# Minibinder variants against Bet v 1-A

Target, the major birch pollen allergen Bet v 1-A: MGVFNYETETTSVIPAARLFKAFILDGDNLFPKVAPQAISSVENIEGNGGPGTIKKISFPEGFPFKYVKDRVDEVDHTNFKYNYSVIEGGPIGDTLEKISNEIKIVATPDGGSILKISNKYHTKGDHEVKAEQVKASKEMGETLLRAVESYLLAHSDAYN

Starting minibinder, 83 residues: MEEEMPEYFKKLAKILRKKAKEEGNPDSILLKKDDPYAGIVRMFKALFKAYFNIEVLAEETPDGDILVKFSDDDVTHFLKPIN

The site combined a target helix carrying Glu132, Lys135, Ala136 and Glu139 with loops around Gln37 and Phe63. The binder's second helix supplied most of the starting contacts, with others from its first helix and third strand.

All structures and outcomes here were computed, so the rankings reflect predicted interface scores and no measured affinity. Each candidate was made by mutating the reference, the best binder so far, and was compared with it.

## 1. Arg42Tyr and Ala46Lys

In the binder's second helix, Arg42 formed a salt bridge with target Glu139, and Ala46 lay against target Lys135 and Ala136. The candidate was far inferior by the score. It could not be placed reliably on the target, so a lost charge pair and crowding at position 46 were only possible explanations.

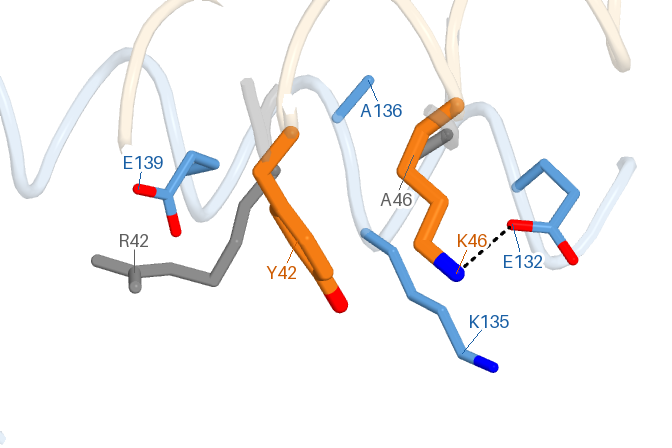
Ala46Lys and Arg42Tyr, with old side chains in gray, new ones in orange, and target Glu132, Lys135, Ala136 and Glu139 in blue. Here and below, any dashes link polar atoms that lie close in one sampled model; a bond that most other predictions lack is treated as absent in the text.

## 2. Pro6Lys and Asp34Thr

Pro6, in the binder's first helix, grazed target Gly62, while loop residue Asp34 had no stable target contact. This pair proved superior by the score and became the reference. Thr34 rested against target Arg146, and Lys6 had no steady partner. The new packing may have helped, as may removing a helical proline, but neither mutation was tested alone.

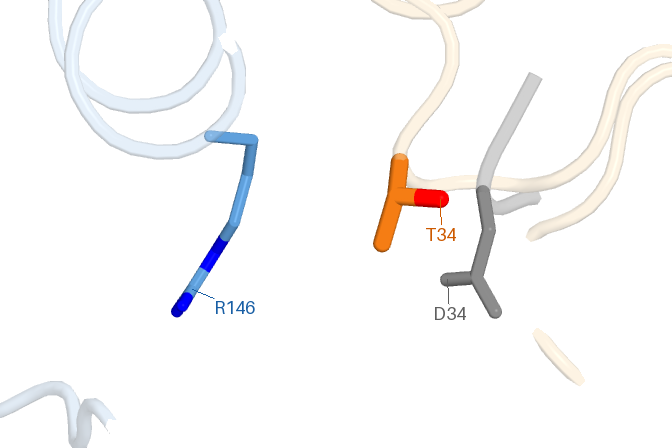
Asp34Thr beside target Arg146.

## 3. Glu60Phe

Glu60, on the binder's third strand, had paired with target Lys135 in the starting model but held no steady contact in the reference. With phenylalanine there, the score was essentially unchanged, and the reference was kept. The ring found no lasting partner either, which probably explained its small effect.

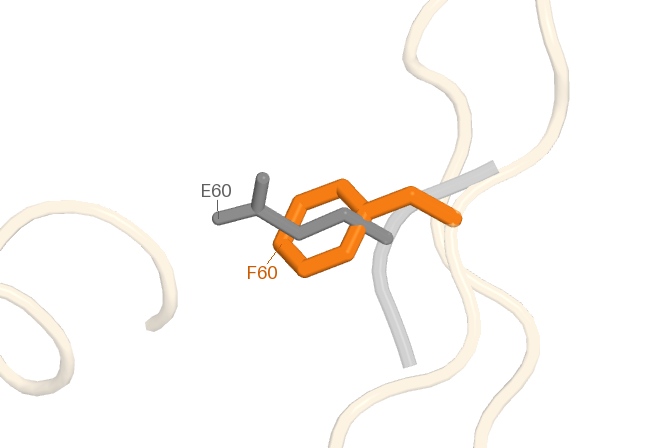
Glu60Phe, with no target residue near enough to draw.

## 4. Phe44Leu and Tyr51Glu

Two aromatic residues of the binder's second helix were replaced: Phe44, which leaned on target Phe63 and Pro64, and Tyr51, which brushed target Gln133. The result was inferior by the score. Leu44 made no consistent contact, and Glu51 only skimmed target Phe65. A shorter reach or a charge beside this nonpolar loop could have been responsible.

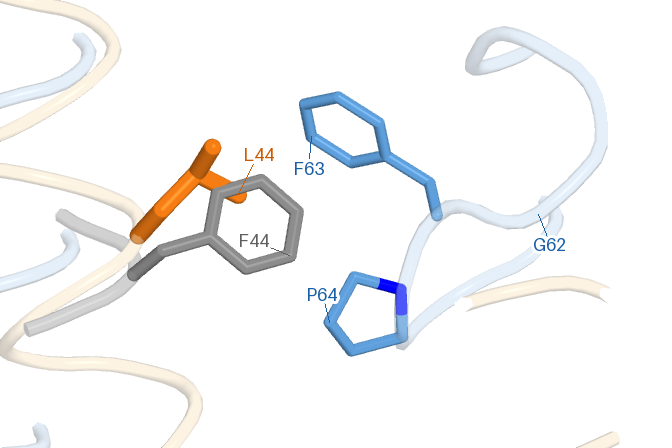
Phe44Leu with target Gly62, Phe63 and Pro64.

## 5. Met43Asn and Ala46Asp

Binder Met43 sat among target Phe63, Ala136 and Met140, and Ala46, a helical turn along, touched target Lys135. By the score, the candidate was far inferior, and no dependable bound arrangement emerged. Polar groups are costly to bury, so either mutation may have been a poor match for this closely packed surface.

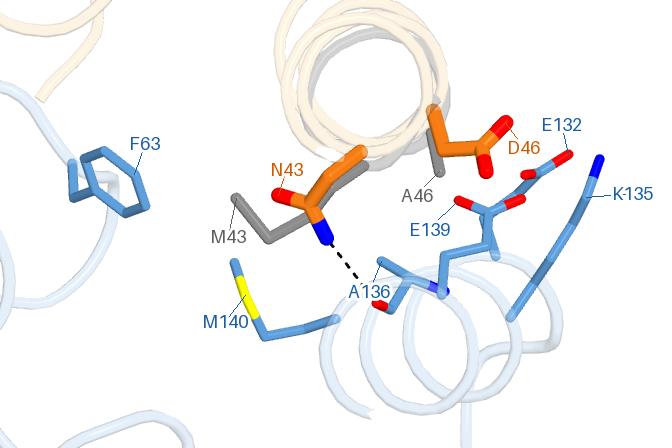
Ala46Asp and Met43Asn with target Phe63, Lys135, Ala136 and Met140.

## 6. Arg42Lys

Binder Arg42, salt-bridged to target Glu139, was exchanged for another positive residue. The single mutation was superior by the score and was carried forward. Lys42 kept the bridge, while binder Ala46 gained packing against target Glu132 and Ala136, and binder Lys49 against Glu132. Lysine's smaller charged end may have let the helix settle closer.

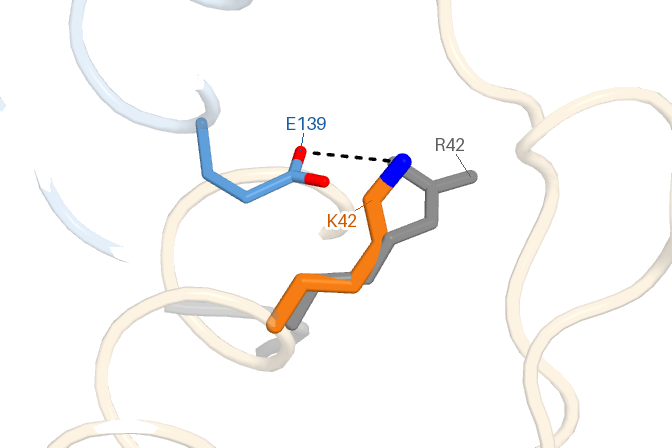
Arg42Lys opposite target Glu139.

## 7. Met1Tyr and Glu4His

At the binder's N-terminus, Met1 lay on target Pro64 and Glu4 lightly touched target Gly62. Replacing both gave a candidate that was inferior by the score. Tyr1 scarcely reached Pro64, and His4 remained marginal at Gly62. Looser packing on this target loop was a plausible cause, as binder Ile40 also lost contact with target Phe63.

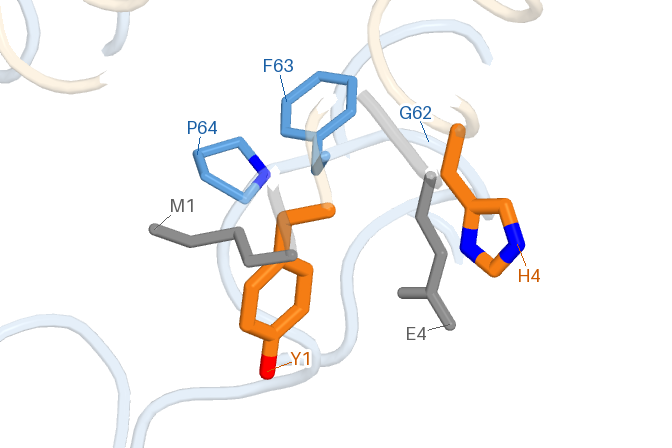
Met1Tyr and Glu4His near target Gly62, Phe63 and Pro64.

## 8. Lys33Glu and Tyr37Ser

Binder loop residue Lys33 grazed target Arg146, and binder Tyr37, in the second helix, rested on target Gln37. The candidate scored about level with the reference and was not adopted. Glu33 formed a salt bridge with Arg146 but also approached the negative target Glu142, while Ser37 lost the Gln37 contact. Gains and losses may have cancelled.

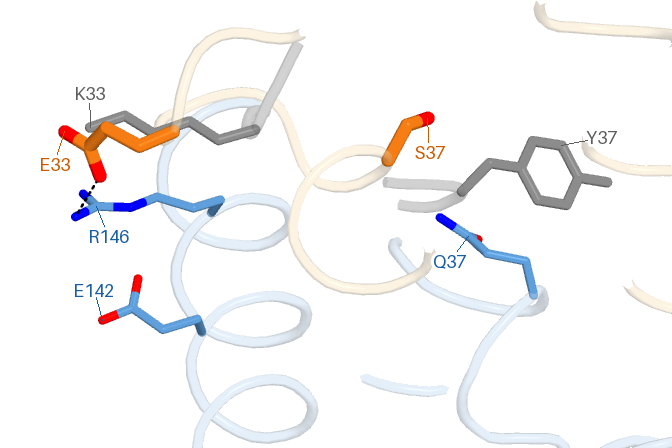
Lys33Glu and Tyr37Ser with target Gln37, Glu142 and Arg146.

## 9. Pro36Ile and Ala46Leu

Early in the binder's second helix, Pro36 touched target Gln37; farther along, Ala46 fitted against target Glu132, Lys135 and Ala136. The score marked this pair as inferior. Ile36 reached more of the target and Leu46 kept alanine's partners, but the salt bridges from binder Lys42 and Glu60 to target Glu139 and Lys135 disappeared. Added bulk may have displaced the helix.

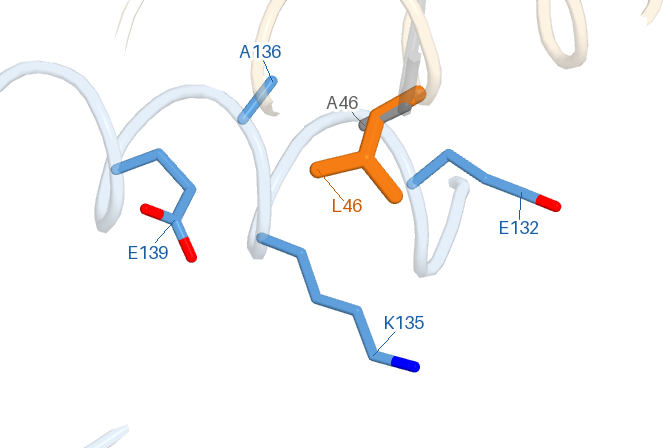
Ala46Leu among target Glu132, Lys135, Ala136 and Glu139.

## 10. Tyr8Ser and Phe44Tyr

From the binder's first helix, Tyr8 covered target Gly62 and Phe63; from its second, Phe44 met target Phe63 and Pro64. The double mutant was inferior by the score, and by a wide margin. Neither new residue held a target contact. Serine was probably too short, and tyrosine's added hydroxyl may have been ill suited to the nonpolar loop.

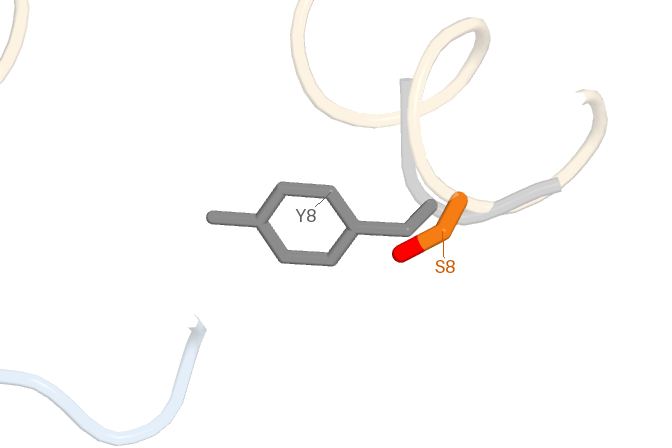
Tyr8Ser, with the old binder laid onto the new pose and no target residue close enough to draw.

## 11. Thr34Glu and Leu47His

Binder Thr34 made only glancing contact with target Arg146 and Ser150, whereas Leu47, in the second helix, sat against target Pro64 and Ala136. This candidate came out inferior by the score. Glu34 hardly touched Arg146, and His47 kept leucine's partners while adding target Phe65. The contacts offered no clear explanation, though burying a polar ring may have carried a cost.

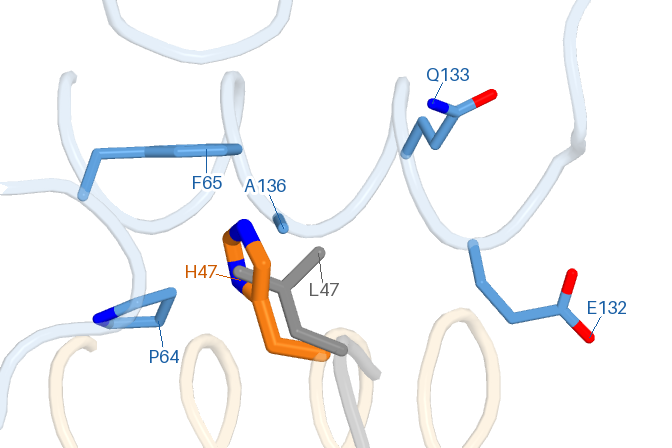
Leu47His with target Pro64, Phe65 and Ala136.

## 12. Met5Tyr and Ala46Lys

Met5, in the binder's first helix, touched target Pro64, and binder Ala46 faced target Glu132, Lys135 and Ala136. Together the mutations were inferior by the score. Tyr5 stayed on Pro64. Lys46 formed a salt bridge with target Glu139 while binder Lys42 lost its own, suggesting that the new lysine merely competed for an occupied partner.

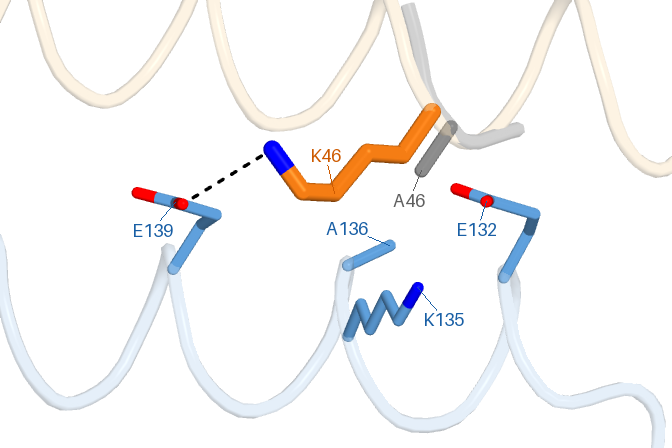
Ala46Lys beside target Glu132, Lys135, Ala136 and Glu139.

## 13. Ala50Val and Tyr51Leu

Late in the binder's second helix, Ala50 touched target Glu132 and hydrogen-bonded through its backbone to target Lys130. Its neighbour Tyr51 lay on target Phe65 and hydrogen-bonded to target Gln133. Superior by the score, this candidate became the reference. Val50 packed against Lys130 and Glu132, and Leu51 against target Pro64. A better nonpolar fit may have outweighed the lost hydrogen bonds, though each mutation's share was unknown.

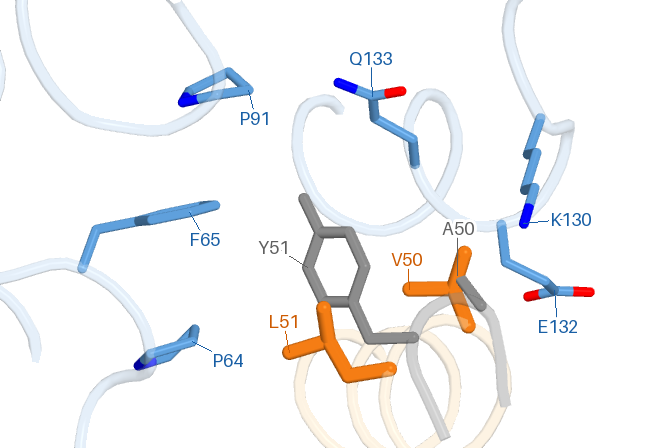
Ala50Val and Tyr51Leu with target Pro64, Phe65, Lys130, Glu132 and Gln133.

## 14. Met5Thr and Gly39Gln

Binder Met5 rested on target Pro64, and Gly39, in the second helix, just reached target Glu139 and Thr143. The outcome was far inferior by the score. Thr5 traded Pro64 for hydrogen bonds to the backbone of target Gly62. Gln39 pressed against target Glu142 and Thr143, and binder Lys42 lost its salt bridge. A side chain at position 39 may have wedged the helices apart.

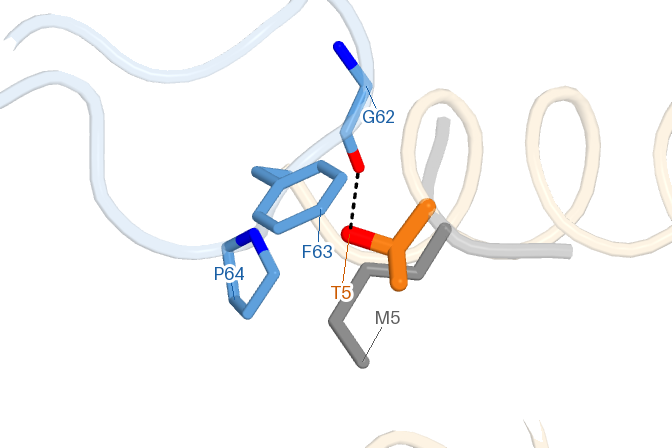
Met5Thr near target Gly62, Phe63 and Pro64.

## 15. Ala46Ser and Leu51Tyr

Binder Ala46 adjoined target Glu132, Lys135 and Ala136, and binder Leu51 touched target Pro64. Mutating both left the score about the same, so the reference stood. Ser46 hydrogen-bonded to Glu132, and the restored Tyr51 met target Pro64 and Phe65. Serine seemed small enough to fit, although opposing effects of the two mutations could not be excluded.

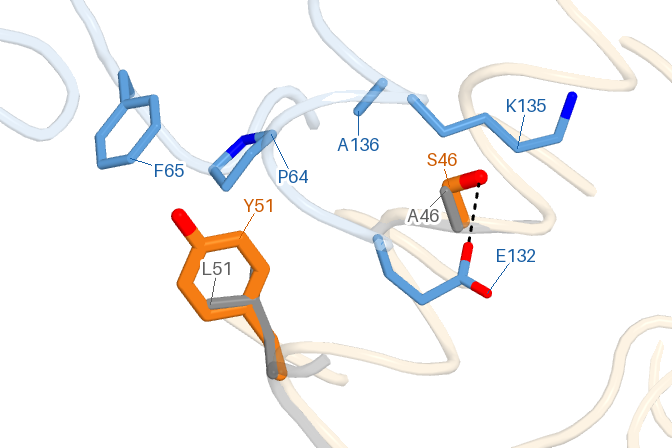
Ala46Ser and Leu51Tyr with target Pro64, Phe65, Glu132 and Ala136.

## 16. Pro36Ile and Lys42Arg

Binder Pro36 now lay against target Arg146 and Ala147, while binder Lys42 paired with target Glu139. The candidate was markedly inferior by the score. Ile36 instead contacted target Ala35, Gln37 and Thr143. Arg42 kept the salt bridge, but binder Ile40 lost its packing and backbone hydrogen bond with Thr143. Arginine had already trailed lysine in candidate 6, and isoleucine may have added a shift of the helix.

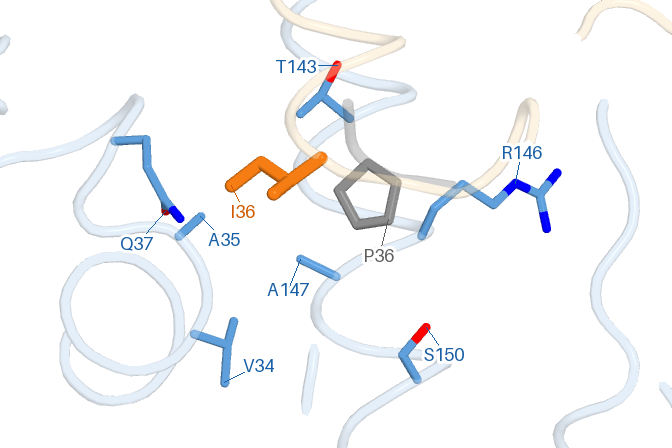
Pro36Ile with target Ala35, Gln37, Thr143, Arg146 and Ala147.

## 17. Asp35Ser and Lys42Arg

Binder loop residue Asp35 brushed target Arg146, and binder Lys42 was bridged to target Glu139. By the score, the pair was far inferior. Both new residues kept those contacts, though binder Glu60 lost its salt bridge with target Lys135. The return of arginine and a weaker attraction to Arg146 may have contributed, but the contacts did not explain so large a drop.

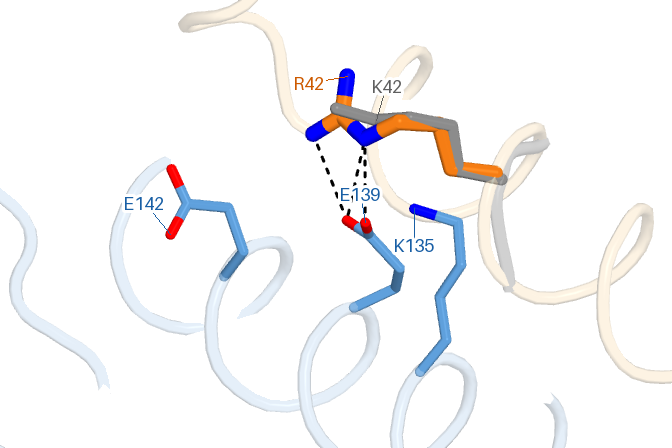
Lys42Arg with target Lys135, Glu139 and Glu142.

## 18. Ala46Lys and Lys49Asn

Binder Ala46 nestled against target Glu132, Lys135 and Ala136, and Lys49, a turn later, formed a salt bridge with Glu132. Their replacement was far inferior by the score. Lys46 paired with target Glu139, while Asn49 had no stable partner. Neither position now touched Glu132, a loss that the new charge pair apparently could not offset.

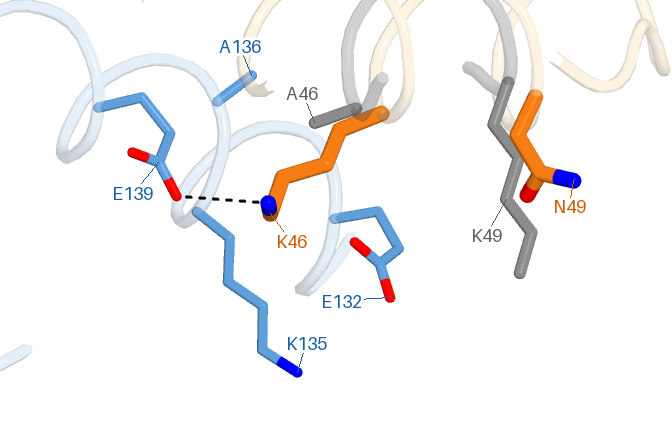
Ala46Lys and Lys49Asn with target Glu132, Lys135, Ala136 and Glu139.

## The best design and what the predictions favor

Candidate 13 ranked best overall, carrying Pro6Lys, Asp34Thr, Arg42Lys, Ala50Val and Tyr51Leu. It was far superior to the start by the score, and its interface was predicted with confidence.

Final sequence: MEEEMKEYFKKLAKILRKKAKEEGNPDSILLKKTDPYAGIVKMFKALFKVLFNIEVLAEETPDGDILVKFSDDDVTHFLKPIN

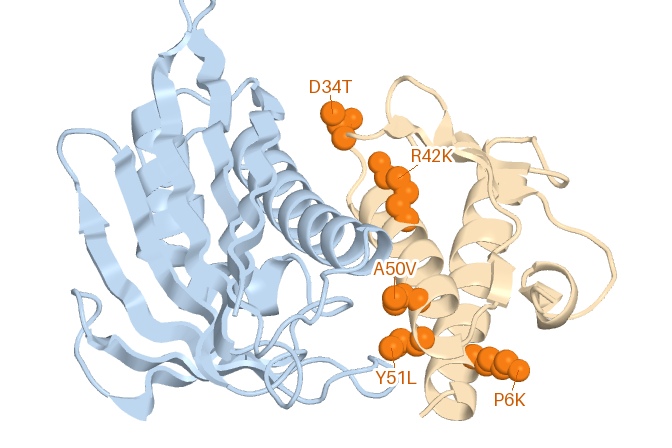
The whole final complex, with the target pale blue, the binder pale orange and side chains that differ from the start as orange spheres.

The predictions favored a helix with a nonpolar face: binder Met43, Phe44, Leu47 and Leu51 together covered target Phe63, Pro64, Ala136 and Met140. Binder Met1, Met5 and Tyr8 added packing on the same target loop. Toward one end of the helix, binder Thr34, Pro36 and Ile40 met the target around Thr143 and Arg146; at the other, binder Val50 met target Lys130 and Glu132.

The target's charges were best matched by binder Lys42 opposite Glu139 and binder Lys49 opposite Glu132. Lysine over arginine at 42 was the only gain isolated by a single mutation, so the other preferences remained inferences. Between the lysines, position 46 appeared to need a small residue, alanine or perhaps serine.

The predictions argued against bulk at binder positions 39 and 46, charge at 46, isoleucine at 36, polar replacements at 43 and 47, and giving up Tyr8, Phe44 or Lys49. They favored keeping the nonpolar face and both lysine salt bridges intact over adding contacts at their expense.